# A helical minibinder against the protease Prp

The target, the ribosomal processing cysteine protease Prp from Bacillota: MTKAVFWIENGEYIGFEISGHTGNNIIGKDIVCAAISAMTMLTVNTICDVYKQRANTSIDDSRASVSFKLKSRNKGSLGLIRGFYNELAALKEDYPENIDIRAEEILRKGVE

The starting binder, 64 residues long: MKFKFEISDENYEDALALMESQLEDIYNRYKSDPDFSDEDKKKIKKLLDKILDRFIEILEEAKQ

Structure prediction before any mutation:
């Protein structure tokens, strides 16, 4: 039902895309959607409004999806995205049929 | 210094206040939704409380 893909660059979580029924919409129809929407809003709004970091944000209402990728970074923002991934993974343990979560490396730059 | 390198206690308090406010708003919308049972609303509240606790830990880890 909900698919979450997190992007990793050089060992750091720098963004994500969440798609499915609710994305960033808090009017989801089940408790899993409510939890995911809450975590997404906490992550995005703290990064942008408190940590003042720049990011590319895209919302596609037809796919019920949200995409968020950092353009500037600080320790707090990176930690929040990693924490969001960890909490979604924990939520999947309780709702394995509702959540598909993955992390993907987006670069081969680290050939060291 | 040209800019701050650390998260101050004030920034932490601002982040916490924002998170608490957002979770309360989310809960209130589900609390008033007739499509959710009373049992589901209890589950949502418990999940949101747990989420807040975990995100507080993330904020604590981000402090310099």
């Amino acid at each position: 039902m909900t698919k979450a893909v997190f992007w990793i660059e050089n060992g750091e979580y720098i963004g994500f895309e969440i798609s499915g029924h609710t994305g960033n919409n808090i009017i989801g129809k089940d408790i899993v959607c409510a939890a995911i929407s809450a975590m997404t809003m906490l992550t995005v709004n703290t990064i942008c409004d408190v940590y003042k970091q720049r990011a590319n944000t895209s919302i596609d209402d037809s796919r019920a999806s949200v995409s968020f990728k950092l353009k500037s970074r600080n320790k707090g923002s990176l930690g929040l995205i990693r924490g969001f991934y960890n909490e979604l993974a924990a939520l999947k343990e309780d709702y394995p049929e509702n959540i598909d979560i993955r992390a993907e490396e987006i670069l081969r730059k680290g050939v060291e | 210094m040209k800019f701050k390198f650390e998260i101050s206690d004030e920034n932490y308090e601002d982040a916490l206040a924002l998170m608490e406010s957002q979770l309360e708003d989310i809960y209130n919308r589900y609390k008033s939704d007739p499509d959710f049972s009373d049992e589901d609303k209890k589950k949502i509240k418990k999940l949101l409380d747990k989420i807040l606790d975990r995100f507080i830990e993330i904020l604590e880890e981000a402090k310099q």

The site is mostly helical. The binder's first helix runs past the target's Val50, Leu42 and Ala38 toward a loop around Gly28, and its second returns past Ile31, Met39 and Leu80. All structures and binding effects here are computed, not measured, and may be mistaken. Each mutant is made from the best design so far, the baseline, and compared with it.

## The two helices and their connecting loop

We begin with Ile56 to Val, at a position in helix 2 that has no lasting contact with the target. When this replacement is introduced, predicted binding holds steady, so the baseline stays. Valine makes no lasting contact either, and the missing carbon presumably matters little away from the interface.

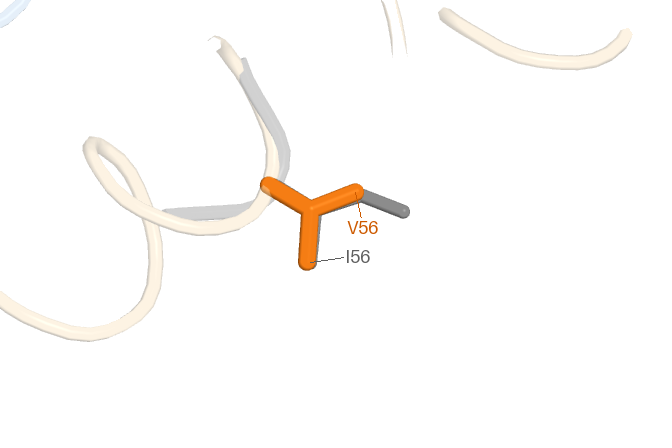
Ile56 to Val, with no target residue near enough to draw; close-ups show the old side chain in gray, the new one in orange and target residues in blue. These views use one predicted model apiece and draw its polar contacts as dashes; the text counts only contacts that most of the models share.

The next mutant combines Gln22 to Gly, Phe36 to Tyr and Ile51 to Val. Gln22 lies against the target's Met41, Leu42 and Asn45, Phe36 against Gly28 and Lys29, and Ile51 against Ala35 and Met39. When you put all three in, predicted affinity falls, and they are dropped. The complex can no longer be modelled reliably. Glycine and valine both remove interface bulk, and glycine also tends to weaken a helix, but no one replacement can be blamed.

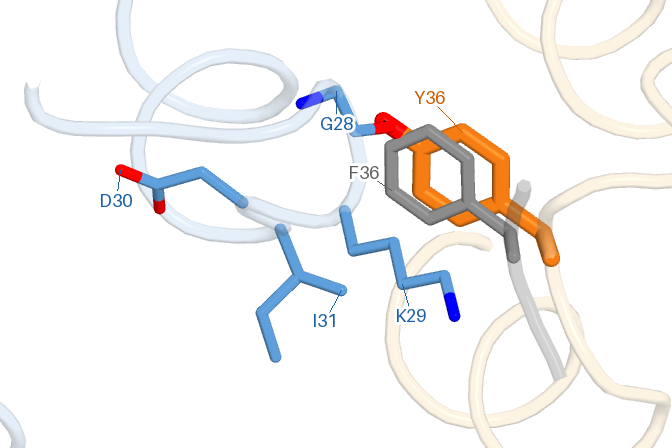
Phe36 to Tyr beside the target's Gly28, Lys29, Asp30 and Ile31.

Now take Ile7 to Met, Leu59 to Val and Ala62 to Tyr. Ile7 has no regular partner, Leu59 grazes the target's Thr46 and Tyr51, and Ala62 grazes Tyr51, Lys75 and Gly76. The predicted outcome is essentially no change in affinity, and the baseline stands. Met7 stays free and Val59 marginal, while Tyr62 settles against the target's Lys75, Gly76 and Gly79. The binder's Leu23 picks up Ala38, and its Tyr30 loses a hydrogen bond to the Gly28 backbone. These changes may cancel, or each may be minor.

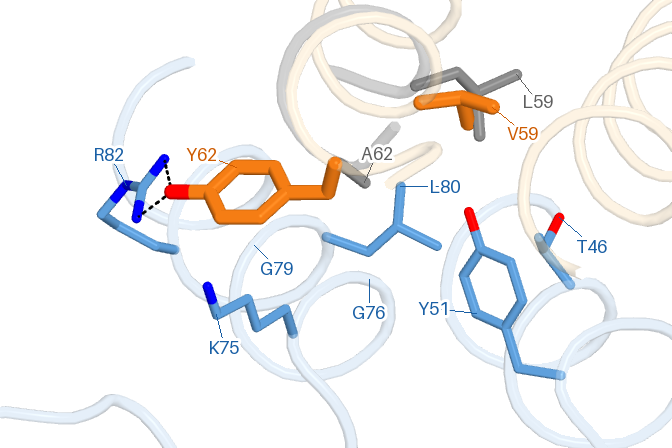
Ala62 to Tyr and Leu59 to Val near the target's Tyr51, Lys75, Gly76, Gly79 and Leu80.

## Around the target's Gly28, Ile31 and Leu80

The binder's Tyr30, at the end of helix 1, makes that backbone hydrogen bond and rests on the target's Gly28 and Ala34. When Tyr30 to Asp is introduced, predicted binding declines sharply, and we keep tyrosine. No dependable binding arrangement emerges. The previous mutant lost the hydrogen bond without apparent cost, so the likelier trouble is trading a broad ring for a short, charged group.

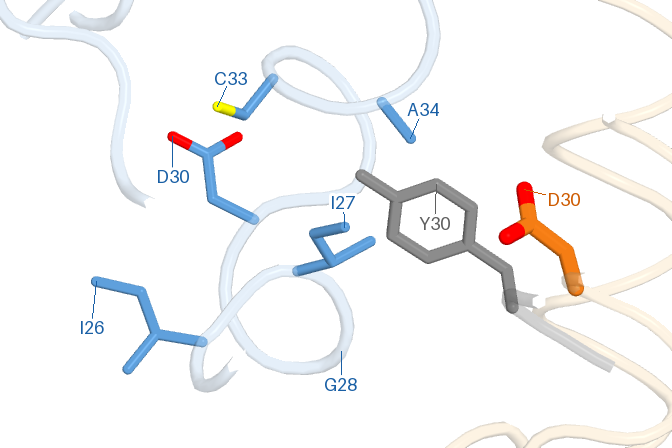
Tyr30 to Asp near the target's Ile26, Ile27, Gly28, Asp30 and Ala34.

Arg29 to Phe, Ile58 to Val and Leu59 to Ile come together. Arg29 has no persistent contact, Ile58 sits on the target's Leu80 and Gly83, and Leu59 only brushes Thr46 and Tyr51. With these in the binder, predicted affinity falls, and the set is discarded. Phe29 finds no partner, Val58 keeps the old contacts and Ile59 reaches Leu80. In helix 1, Leu18 takes over from Ala15 at the target's Val50, and Tyr30 loses its hydrogen bond. These small shifts don't identify a cause.

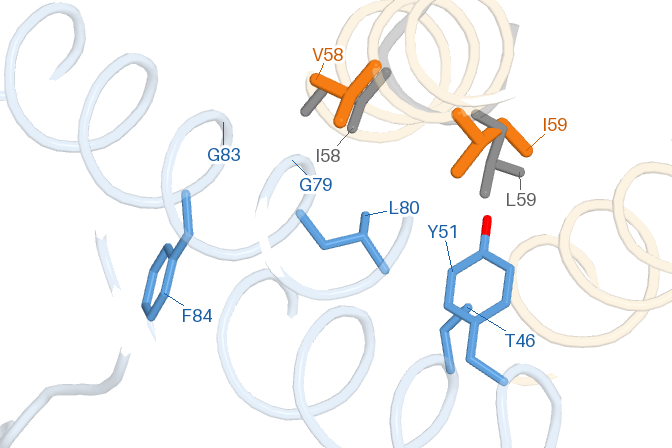
Ile58 to Val and Leu59 to Ile near the target's Thr46, Tyr51, Leu80 and Gly83.

Tyr30 to Glu again replaces the ring that meets the target's Gly28 and Ala34. The prediction is a loss of affinity, milder than with aspartate, and tyrosine stays. Glu30 holds no steady contact, although the binder's Met19 now reaches Leu80. Neither acid substitutes for the ring, perhaps because this patch offers backbone and nonpolar surface, with the target's own Asp30 close by.

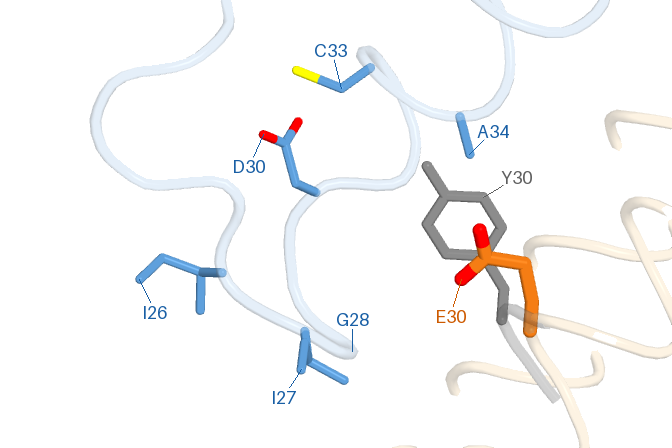
Tyr30 to Glu near the target's Ile26, Gly28, Asp30 and Ala34.

Leu47 in helix 2 leans on the target's Ile31. When Leu47 to Asn enters the baseline, modelled binding declines steeply, so leucine is retained. The binder's placement becomes uncertain. Asparagine is close to leucine in size, which suggests a problem of polarity: its amide would shed water to sit among hydrocarbon side chains.

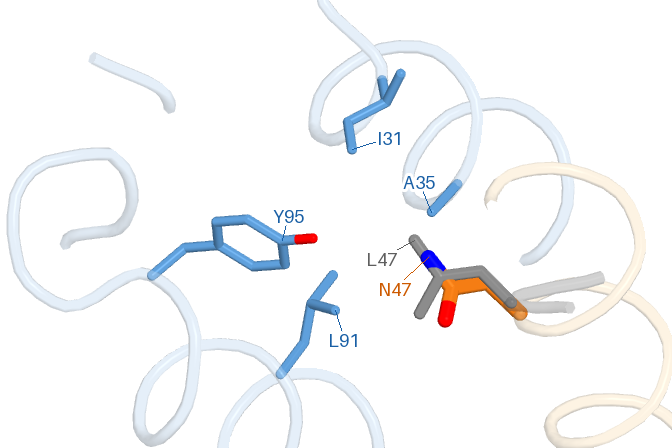
Leu47 to Asn among the target's Ile31, Ala35, Leu91 and Tyr95.

## Along the target's helix from Met39 to Tyr51

At the start of helix 1, the binder's Asn11 just reaches the target's Val50. When you put in Asn11 to Glu, predicted affinity rises, and this mutant becomes the baseline. Glu11 lies against both Val50 and Tyr51, while the binder's Ala15 eases off Val50 and its Phe55 off Phe84. No salt bridge appears. The benefit probably comes from the longer side chain, and perhaps from glutamate's suitability for the first turn of a helix.

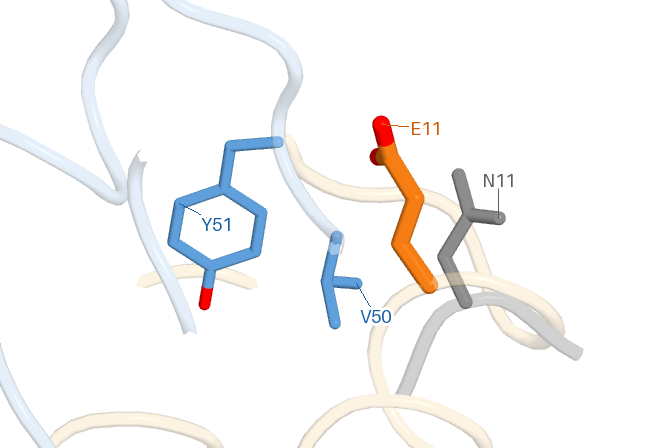
Asn11 to Glu beside the target's Val50 and Tyr51.

Gln22 to Ile changes a mid-helix residue that now contacts the target's Leu42 and Asn45. The computed outcome is a large loss of affinity, and glutamine stays. Ile22 keeps both partners and adds Met41, though the binder's Glu11 loses Tyr51. Extra hydrophobic contact is therefore no guarantee. Glutamine's flexible, polar side chain may suit the neighbouring Asn45 better than a rigid, branched one.

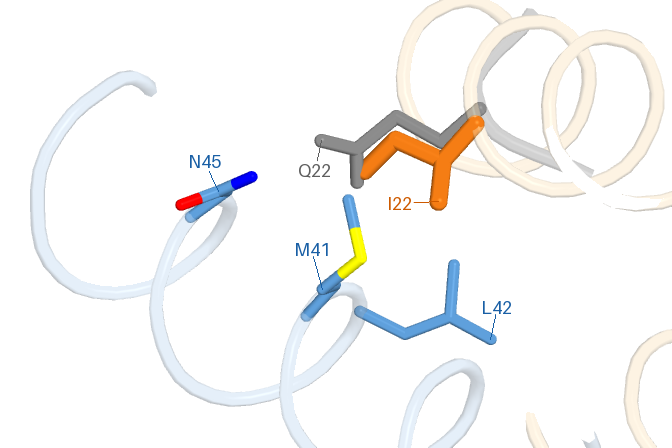
Gln22 to Ile against the target's Met41, Leu42 and Asn45.

From helix 2, Phe55 meets the target's Met39, Leu42 and Leu80. When Phe55 to Met is introduced, predicted binding declines severely, and phenylalanine is kept. There is no trustworthy model of this complex. Methionine is also hydrophobic, so shape seems to count: a thin, flexible chain probably cannot fill the space between target helices as the ring does.

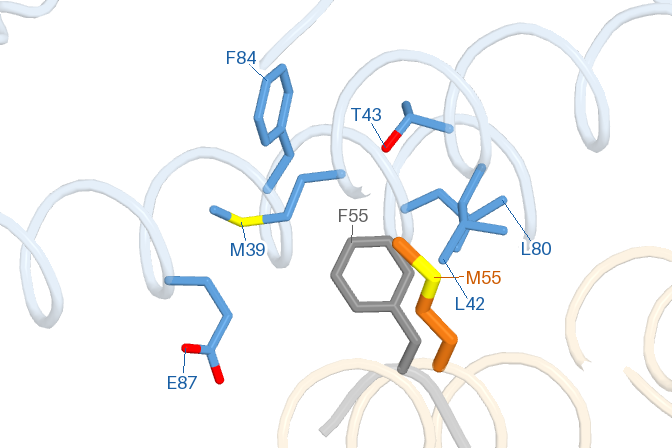
Phe55 to Met among the target's Met39, Leu42, Leu80 and Phe84.

## The Lys75 loop and the Glu87 edge

Phe5, in the binder's N-terminal segment, skims the target's Lys75. When you make the replacement Phe5 to Lys, predicted affinity rises, and it is carried forward. Lys5 is just as loosely engaged, but the backbone of the binder's Gln64 gains a hydrogen bond to Lys75. The local contacts don't explain the gain; removing an underused hydrophobic ring may let the two chain ends settle differently.

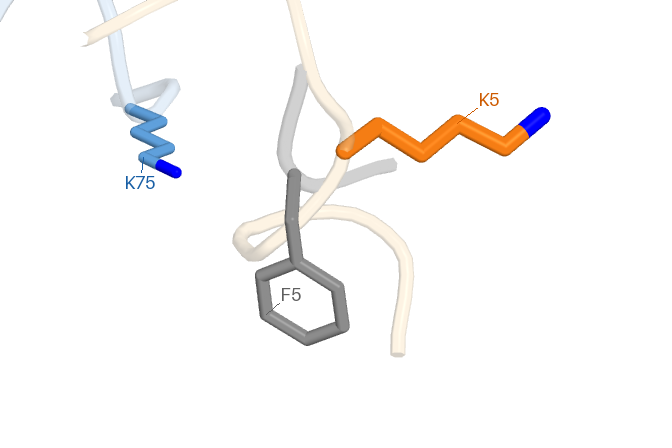
Phe5 to Lys beside the target's Lys75.

Next come Ala15 to Glu, Leu23 to Ile and Arg54 to Gln. Ala15 lightly contacts the target's Thr46, Val50 and Tyr51, Leu23 rests on Leu42, and Arg54 forms a salt bridge with Glu87. The prediction is a major loss of affinity, and none is adopted. The binder no longer has a well-defined placement. Glutamine cannot preserve the charge pair, and glutamate may crowd the space around position 15, but these effects aren't separated.

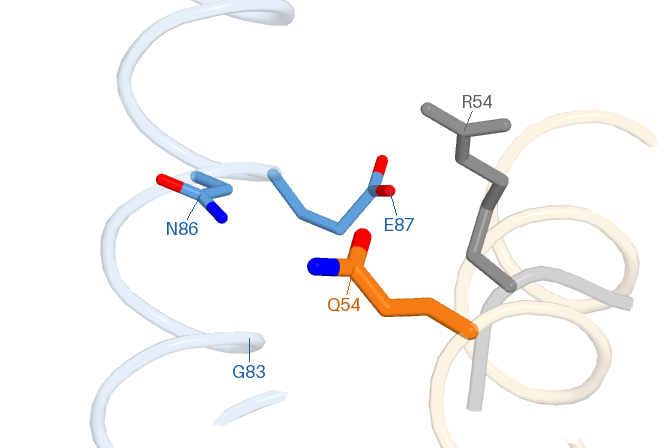
Arg54 to Gln near the target's Gly83, Asn86 and Glu87.

Another mutant carries Ile7 to Tyr, Ile51 to Leu and Arg54 to Ala. By now Ile7 lies on the target's Tyr51, while the binder's Ile51 still covers Ala35 and Met39, and Arg54 pairs with Glu87. When the three are introduced, predicted binding declines drastically, leaving the baseline in place. Again the complex cannot be modelled with confidence. Both mutants that remove Arg54 fare badly, which implicates the salt bridge, though each also alters other interface positions.

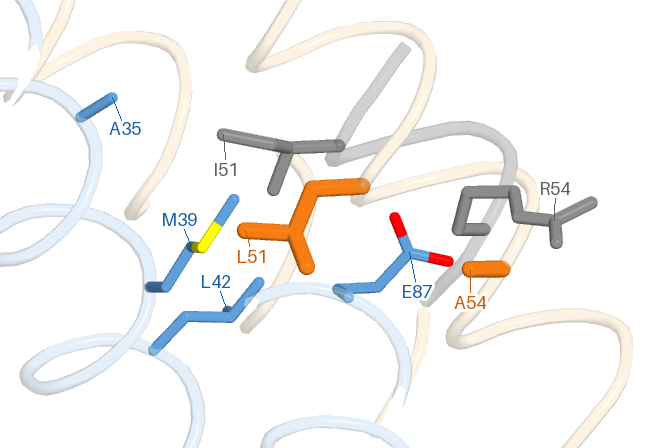
Ile51 to Leu and Arg54 to Ala near the target's Ala35, Met39, Leu42 and Glu87.

Consider Lys4 to Tyr with Leu23 to Ile and Ile58 to Val. Lys4 only glances off the target's Lys75, Leu23 contacts Leu42, and Ile58 contacts Gly79, Leu80 and Gly83. When you put these in, predicted affinity rises, and all three join the baseline.

Tyr4 hydrogen-bonds to the target's Glu12 and nestles against Arg73, Asn74, Lys75 and Leu78, and the binder's Lys5 now bonds backbone to backbone with Lys75. Ile23 keeps Leu42, while Val58 gives up Gly83. Elsewhere in the binder, Leu47 trades Ile31 for Leu91, Phe55 regains Phe84 and Tyr30 loses Ile27. Tyrosine suits its new site, with a ring for the long aliphatic side chains and a hydroxyl for the acid. It is the plausible driver, although it is never tested alone.

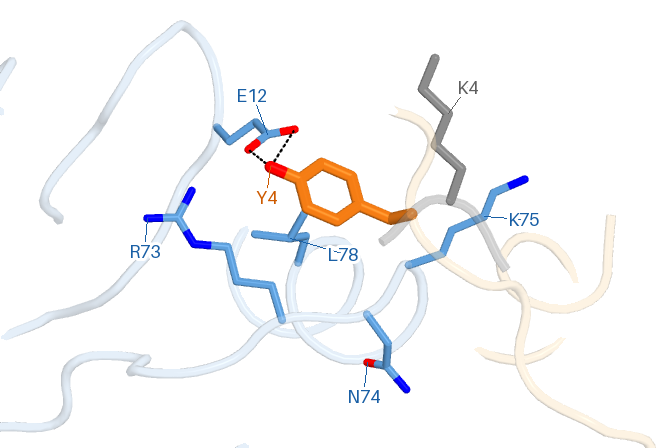
Lys4 to Tyr among the target's Glu12, Arg73, Asn74, Lys75 and Leu78.

## Helix 2 and the binder's tail

Gln64 to Asn shortens the C-terminal residue, whose backbone hydrogen-bonds to the target's Lys75. The predicted outcome is about the same affinity, so the baseline is unchanged. Asn64 keeps the bond, as one would expect of an interaction made through the main chain.

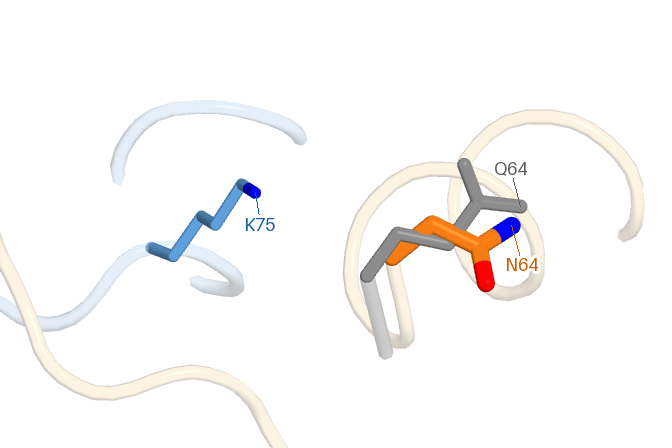
Gln64 to Asn beside the target's Lys75.

The binder's Ile51 still sits over the target's Ala35 and Met39. When Ile51 to Glu is introduced, modelled binding declines greatly, and isoleucine remains. No convincing bound structure is found. A carboxylate here would probably be buried against nonpolar residues, with the like charge of the target's Glu87 nearby.

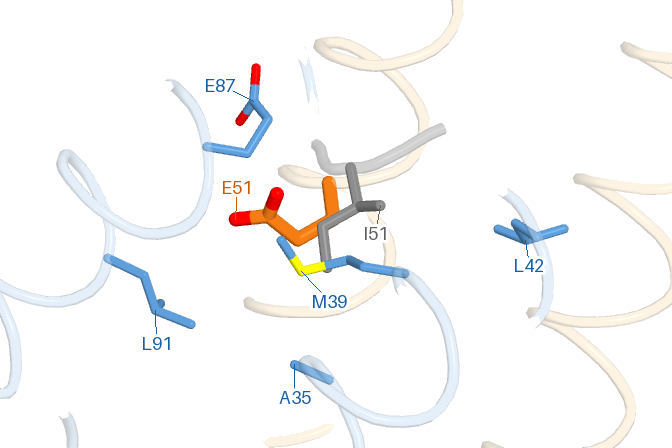
Ile51 to Glu near the target's Ala35, Met39, Leu42, Glu87 and Leu91.

Ala62 makes only faint contact with the target's Lys75 and Gly76. When you put in Ala62 to Gly, predicted affinity holds, and the baseline keeps alanine. Glycine touches the same residues just as lightly. Since the mutant containing Tyr62 is also neutral, this position appears tolerant.

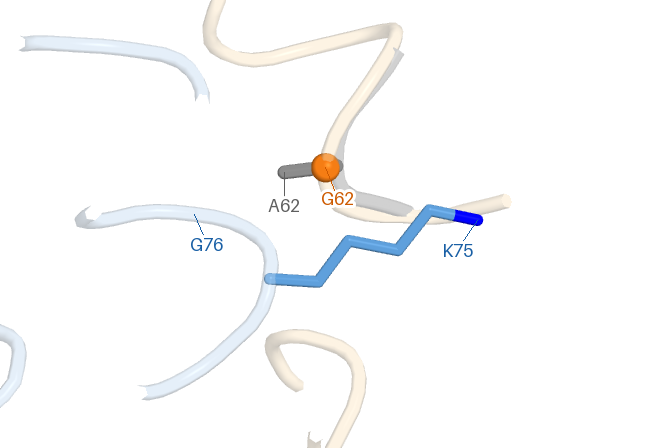
Ala62 to Gly beside the target's Lys75 and Gly76.

## What Prp asks of a binder

The best design carries Lys4 to Tyr, Phe5 to Lys, Asn11 to Glu, Leu23 to Ile and Ile58 to Val. It is predicted to bind far better than the start, with a confidently modelled interface.

Its sequence: MKFYKEISDEEYEDALALMESQIEDIYNRYKSDPDFSDEDKKKIKKLLDKILDRFIEVLEEAKQ

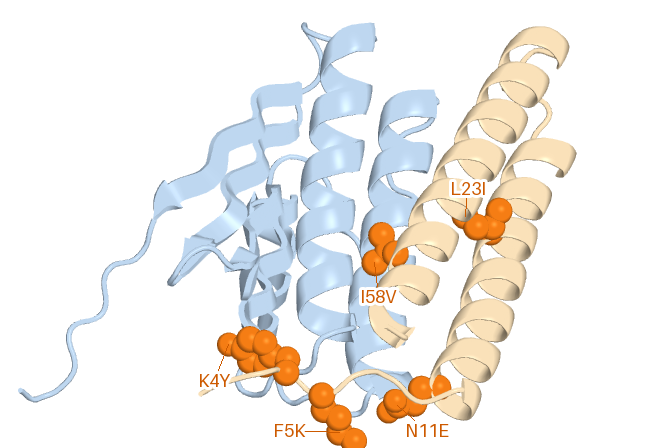
The final complex, with the target in pale blue, the binder in pale orange and side chains that differ from the start as orange spheres.

The predictions favor a hydrophobic stripe on helix 2: leucine at 47 by the target's Ala35 and Leu91, isoleucine at 51 over Ala35 and Met39, and an aromatic ring at 55 among Met39, Leu42, Leu80 and Phe84. Helix 1 does best with tyrosine at 30, glutamine at 22 beside Asn45, and glutamate at 11 reaching Val50 and Tyr51. Lysine is preferred to phenylalanine at 5. Tyrosine at 4 by the target's Glu12 and arginine at 54 opposite Glu87 also look valuable, though that evidence comes from combined replacements.

The predictions argue against asparagine at 47, acids at 30 or 51, methionine at 55 and isoleucine at 22. Positions 56, 62 and 64 tolerate the replacements tried. Overall, they favor preserving the shape and chemistry of the central contacts while extending the binder's reach at the rim, toward the target's Tyr51 and the Lys75 loop.